# Side chains at a minibinder interface with an MpsC domain protein

The target is the Na+-translocating membrane potential-generating system MpsC domain-containing protein.

Target sequence: MYNDLLNSIKSDLKGMTYNNKNVFQKVGIGALKADDYLSSASIFLDSSIHQQMTSLRYEINVNVDIVCVFSMSRGEDSELFFQEKYDIVEVLEKYFKQNYQLLNTEFSSDDEHLFVMFRIKTSEVNNI

Starting binder sequence: MTEAERRRALARRLRRELLEIARQNGLDTDAARELLEGMTLLQLALSMAFPGFYVRDTRGAIEAAERARQ

The two are predicted to dock like this:
């Protein structure tokens, strides 16, 4: 269940394009240590919450964090960079809303980067 | 100052700030310091970008290390 979920997200993000270019140069499960990518996504299992629905059924809510880093290349126009990345974020939000429950999108930036964290939830109802 | 020196100075500053965040959240500061020394500059910047995520991830790592020691 957990590995299948995380690998599904990883595969989908690896295949995602915007304007005929891959959104991410690197996608991985867990922290990425390389600093030489202009775009990357890291997928973290946050929690799995088990709630009994009935004497015979329970619900499993799995929370996942997707942390994205977009880096500005040398000489790139800052305004155009952020405009494009915000459009990409909207594409990502649509993907997460279509496939999961999007709980939160957080933004942060510094002189050279846009950081985005998506928090998503997926639910499964199982028999005990 | 060279770019490399600038990056190292920034990393030292970010480690100090993140260590203070860890202390304010009740984390073992010696354990947190060790984890921070293993982070790249980008990992440090990301941690500053999302300090709540940093605290949760660091707490989990410290607790896992405590269990392994037992």
């Amino acid at each position: 269940m957990y590995n299948d979920l995380l690998n599904s997200i990883k595969s989908d993000l690896k295949g995602m394009t915007y304007n005929n270019k891959n959104v991410f140069q690197k996608v991985g499960i867990g922290a990425l240590k390389a600093d030489d990518y202009l775009s990357s996504a890291s997928i973290f299992l946050d929690s799995s919450i088990h709630q009994q629905m009935t004497s015979l059924r329970y619900e499993i809510n799995v929370n996942v964090d997707i942390v994205c880093v977009f880096s500005m290349s040398r000489g790139e126009d800052s305004e155009l960079f952020f405009q494009e990345k915000y459009d990409i974020v909207e594409v990502l939000e649509k993907y997460f809303k279509q496939n999961y429950q999007l709980l939160n999108t957080e933004f942060s930036s510094d002189d050279e980067h846009l950081f985005v964290m998506f928090r998503i939830k997926t639910s499964e109802v199982n028999n005990i | 100052m060279t770019e490399a020196e600038r990056r190292r100075a920034l990393a030292r500053r970010l480690r100090r700030e993140l260590l203070e965040i860890a202390r304010q959240n009740g984390l073992d500061t010696d354990a947190a310091r060790e984890l921070l020394e293993g982070m790249t500059l980008l990992q440090l910047a990301l941690s500053m970008a999302f300090p709540g995520f940093y605290v949760r991830d660091t707490r989990g790592a410290i607790e896992a290390a405590e269990r392994a020691r037992q």

Every structure here is predicted, and every verdict on binding is computed from those models rather than measured.

## Helix 3 and the loop that follows

We begin with F50K, and predicted binding is sharply reduced. The binder's F50 sits in the loop after helix 3, resting on the target's V67, E106, S108, F115, V116 and M117. With lysine there, the binder cannot be placed with confidence. A flexible, charged chain is probably a poor substitute for a ring on this largely nonpolar patch. The starting design remains our parent sequence, the one each mutant is built from and compared with.

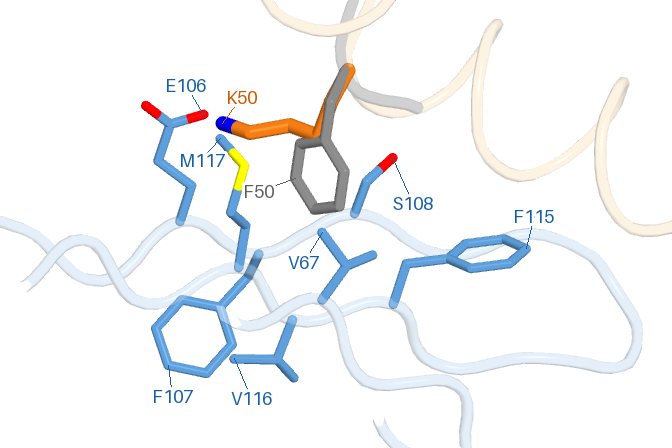
F50K laid onto the parent's pose near target V67, F115 and M117, with the old side chain gray, the new one orange and target residues blue. Here and below, any dashes link polar atoms that lie close in one sampled model; only those that persist from model to model count as bonds in the text.

Move into helix 3 for L46V, which improves predicted binding. Leucine touches the target's V67, V69 and F115. Valine keeps only F115 in this model, while the binder's L42 picks up target A34. Perhaps the shorter side chain lets the helix settle more comfortably. L46V becomes part of the parent sequence.

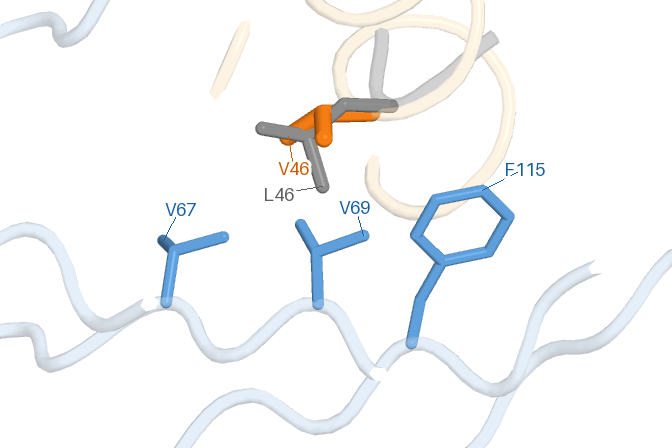
L46V beside target V67, V69 and F115.

One turn along, A49L gives a far poorer predicted binder. Alanine lies against the target's F115, and with leucine no reliable complex emerges. We can infer that the helix passes too close to the target here to fit much more than a methyl group. We keep alanine.

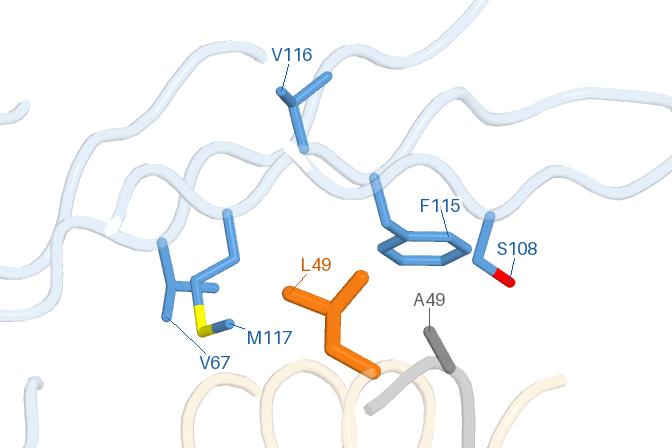
A49L among target V67, S108, F115 and M117.

Now V46F, and the modelled interaction gets weaker. The ring reaches the target's V67 and V69 as well as F115, while binder L42 loses target A34. Notice that this is the pattern leucine gave. Both larger residues touch more of the target yet score below valine, which suggests that fit matters more than reach. V46 stays.

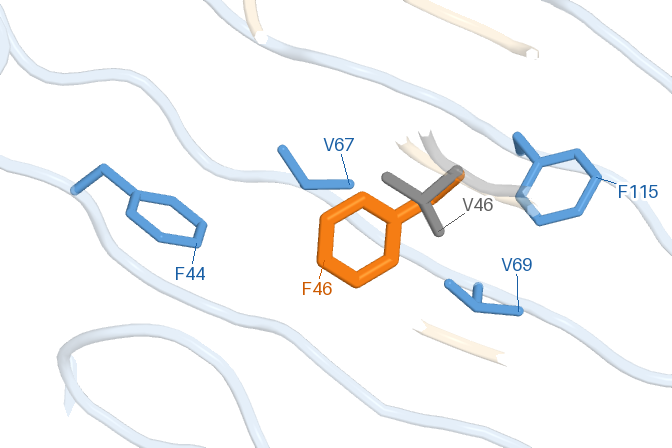
V46F with target F44, V67, V69 and F115.

## Across helices 3 and 4

In helix 4, F53L leaves predicted binding about unchanged. Phenylalanine covers the target's F44, D65, V67 and M117, and leucine retains F44 and M117. Elsewhere, binder R56 now leans on target D46, and binder L42 leaves target A34. A sizeable aliphatic group seems an adequate stand-in, but the parent sequence keeps F53.

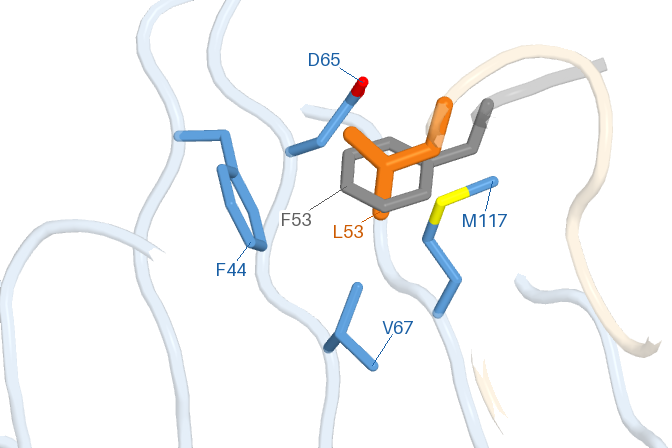
F53L facing target F44, D65, V67 and M117.

Back in helix 3, A49W scores far below the parent sequence. Where alanine fits against target F115, tryptophan leaves the binder without a trustworthy placement. An aliphatic and an aromatic replacement now fare alike, so lack of room is the likely explanation. We drop the change.

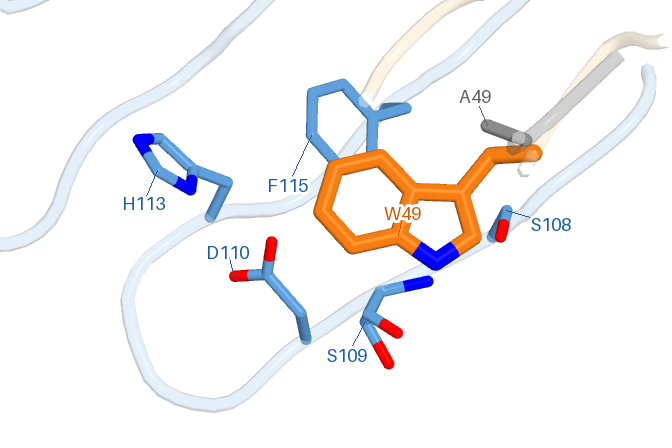
A49W superimposed on the parent's pose near target S108, D110, H113 and F115.

With A45T, also in helix 3, the predicted interaction holds steady. Alanine only grazes the target's F115, and threonine makes fuller contact. Binder D57 also meets target F44, but binder A49 comes away from F115. These gains and losses may simply cancel, and the change is not kept.

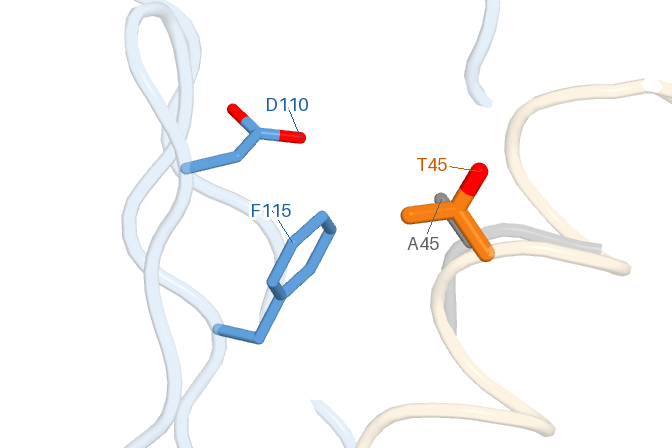
A45T next to target D110 and F115.

E66R reverses a charge late in helix 4 and scores about level with the parent sequence. Neither side chain has a lasting contact with the target, which presumably explains the indifference. E66 remains.

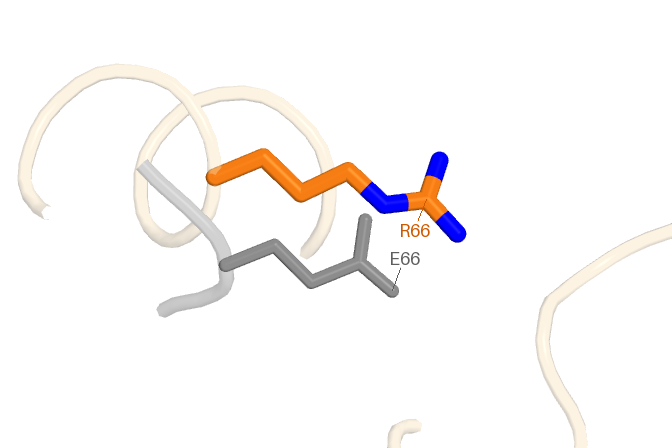
E66R, with no target residue near enough to draw.

Next comes A45L, which is predicted to boost binding. Leucine turns alanine's glancing touch on target F115 into proper packing, although binder L42 gives up target H113. Threonine also reaches that ring without a benefit, so contact alone is not the explanation. Leucine's longer, wholly nonpolar side chain may cover the ring better. We carry A45L forward alongside L46V.

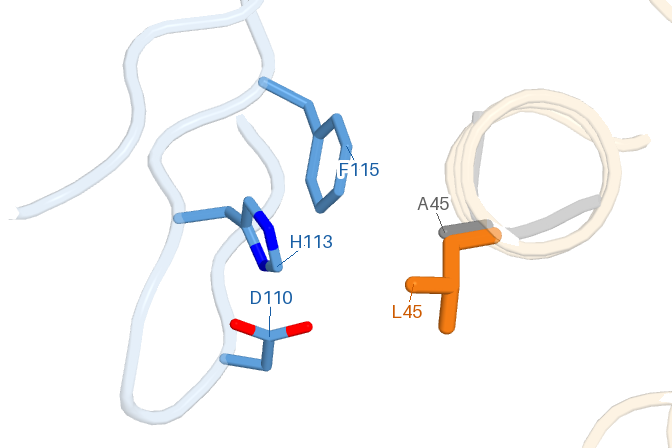
A45L beside target D110, H113 and F115.

F53S, in helix 4, reduces predicted binding. The ring's contacts with target F44, D65, V67 and M117 shrink to a faint brush with M117. A new hydrogen bond from the backbone of binder A49 to target S108 apparently cannot compensate. Since leucine is tolerated and serine costs something, the position seems to need hydrophobic bulk, aromatic or otherwise. We retain F53.

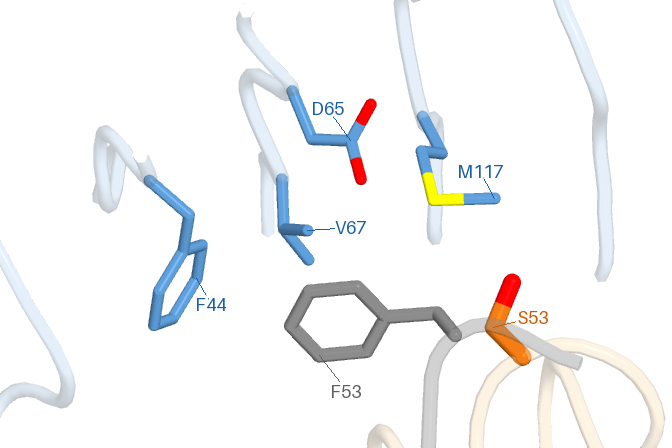
F53S opposite target F44, D65, V67 and M117.

## Around either end of helix 3

Q43S makes the modelled interaction much weaker. Early in helix 3, glutamine forms a hydrogen bond to the backbone of L32 in a target loop. With serine, the binder's placement becomes uncertain. Serine can form hydrogen bonds too, but it is probably too short to span this gap. Glutamine stays.

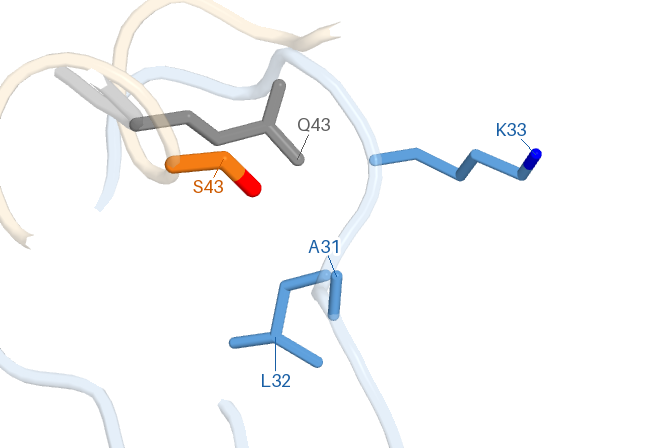
Q43S near target A31, L32 and K33.

Just past the other end of the helix, F50V is predicted to diminish binding severely. In the parent sequence, the ring spreads over target E106, S108, F115, V116 and M117, whereas the mutant yields no dependable arrangement. Valine is uncharged and fares as lysine does, so we infer that this site needs the size or flat shape of the ring. We keep F50.

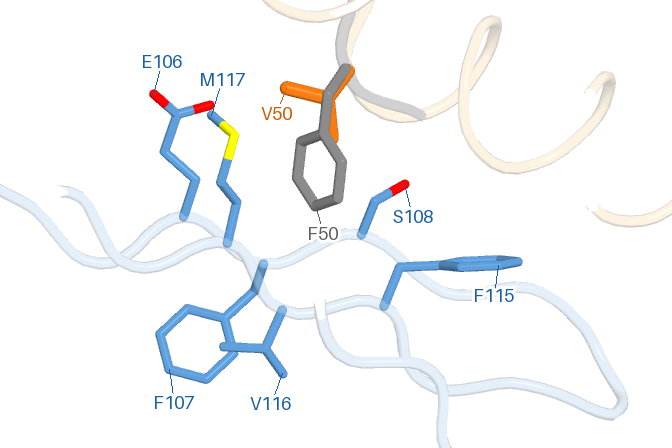
F50V overlaid on the parent's pose by target E106, S108, F115 and M117.

## From the C terminus back to helix 3

At the binder's C terminus, Q70R makes no real difference to predicted binding. Neither glutamine nor arginine engages the target consistently, and we leave the parent sequence as it is.

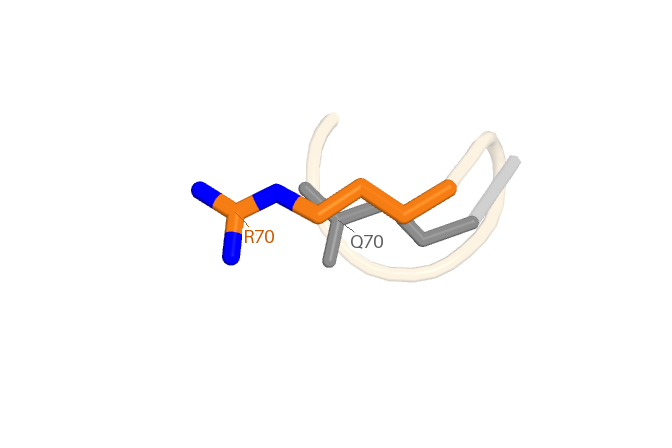
Q70R, with no target residue within drawing distance.

D57R, in helix 4, gives a better predicted binder. Aspartate hardly reaches the target's F44. Arginine lies against that ring and forms a hydrogen bond to the backbone of the target's L45. Its long chain and hydrogen-donating tip plausibly suit a strand offering both an aromatic surface and a backbone partner. Removing a negative charge near target D46 might help as well. D57R joins the parent sequence.

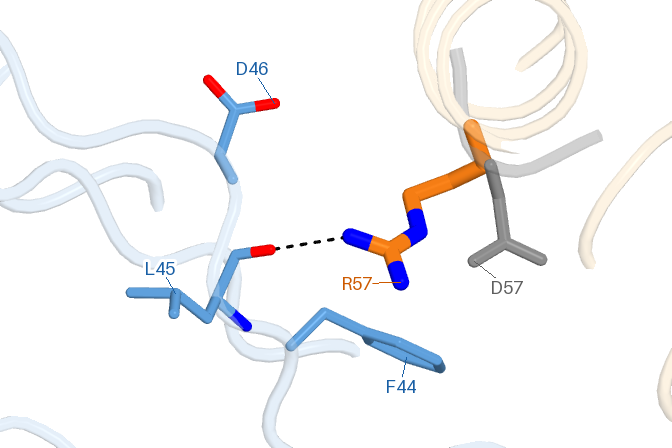
D57R alongside target F44, L45 and D46.

Now take the binder's own position 45, in helix 3, where L45V scores below the parent sequence. Both residues contact target F115, but other contacts shift. Binder L42 trades target V69 for A34, binder T40 loses target K33, and binder R56 comes up against target R119. These shifts do not single out a cause. Still, valine is short and branched like threonine, which supports the idea that leucine's length matters. Leucine stays.

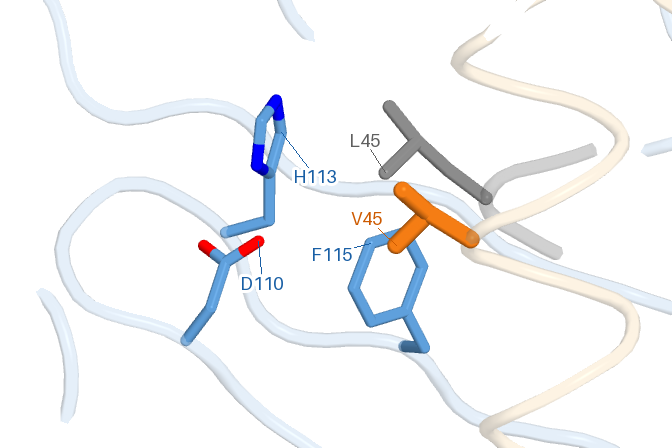
The binder's L45V near target D110, H113 and F115.

## Helix 1 and the start of helix 4

Over in helix 1, predicted binding is essentially unchanged by R7D. Arginine forms a salt bridge with the target's D35, while aspartate has no persistent partner on the target. The bridge appears to add little, as is common for charge pairs exposed to water. We do not adopt the change.

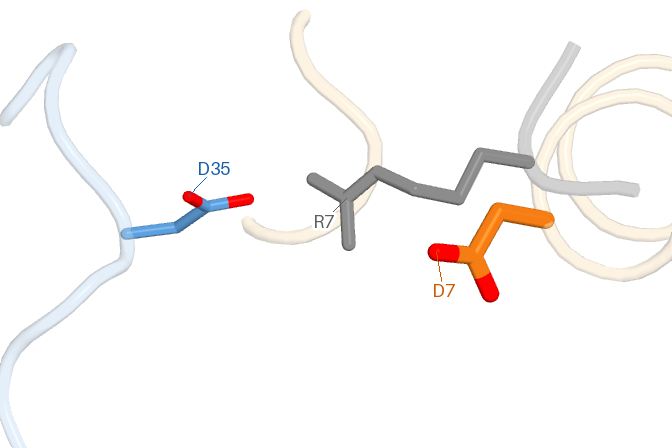
R7D with target D35.

R7Q puts a neutral residue at the same spot and scores on a par with the parent sequence. Again the bridge to target D35 disappears with nothing in its place. Positive, negative and neutral side chains all seem acceptable, and R7 remains.

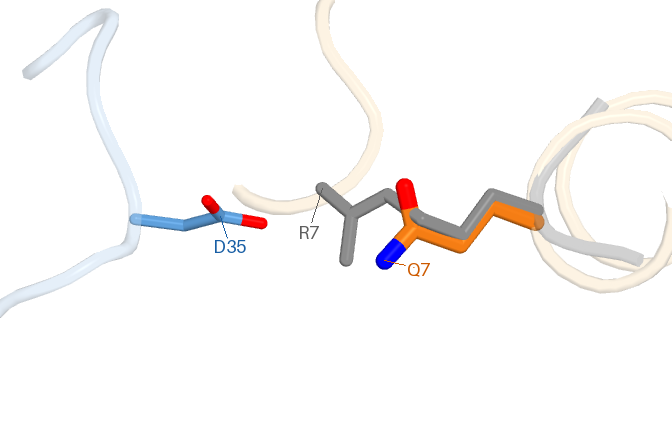
R7Q with target D35.

G52D, near the start of helix 4, leaves the modelled interaction about as strong as before. Neither glycine nor aspartate holds a contact with the target, so the added charge probably lies clear of the interface. The parent sequence keeps glycine.

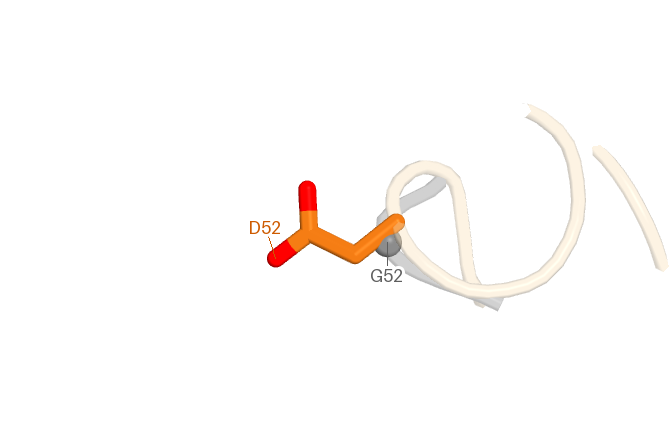
G52D, with no target residue close enough to show.

## The interface as a whole

The best design in the series carries A45L/L46V/D57R. It is a far better predicted binder than the starting sequence, and its interface is modelled with confidence.

Final binder sequence: MTEAERRRALARRLRRELLEIARQNGLDTDAARELLEGMTLLQLLVSMAFPGFYVRRTRGAIEAAERARQ

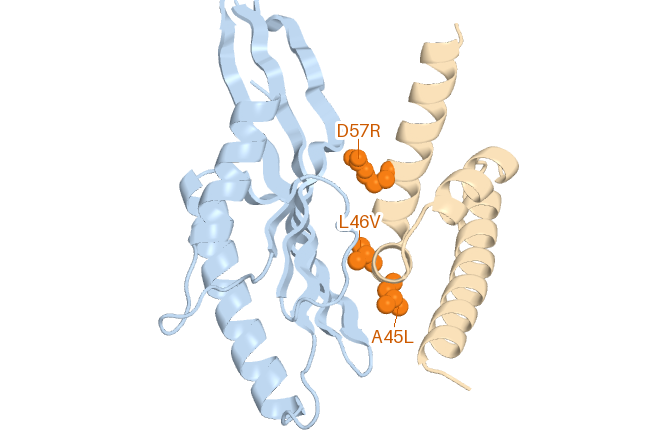
The whole final complex, with the target pale blue, the binder pale orange and the side chains of A45L/L46V/D57R as orange spheres.

So what does this target want? The predictions favor a nonpolar face fitted to the strands bearing its F44, V67, V69, F115 and M117. On the binder, that means phenylalanine at 50 and a large hydrophobic residue, phenylalanine or leucine, at 53. Around target F115, the preferred size differs from one binder position to the next: leucine at 45, valine at 46 and alanine at 49. Binder L42 extends this face to target D35 and V69, though no mutant tests it.

Around that core, the predictions favor long polar side chains. The binder's Q43 reaches the target loop, bonding to the L32 backbone in an earlier model and resting on A31 in the final one. Binder R57 engages target F44 and the backbone of target L45. Binder R56 forms salt bridges with target D46 and D65, close to the like charge of target R119, but its contribution is untested.

The changes tried at binder positions 7, 52, 66 and 70 matter little to predicted binding. What the models advise against is extra bulk at 46 or 49, a shorter side chain at 43 or 45, a small polar residue at 53, and trading the ring at 50 for a charged or small side chain.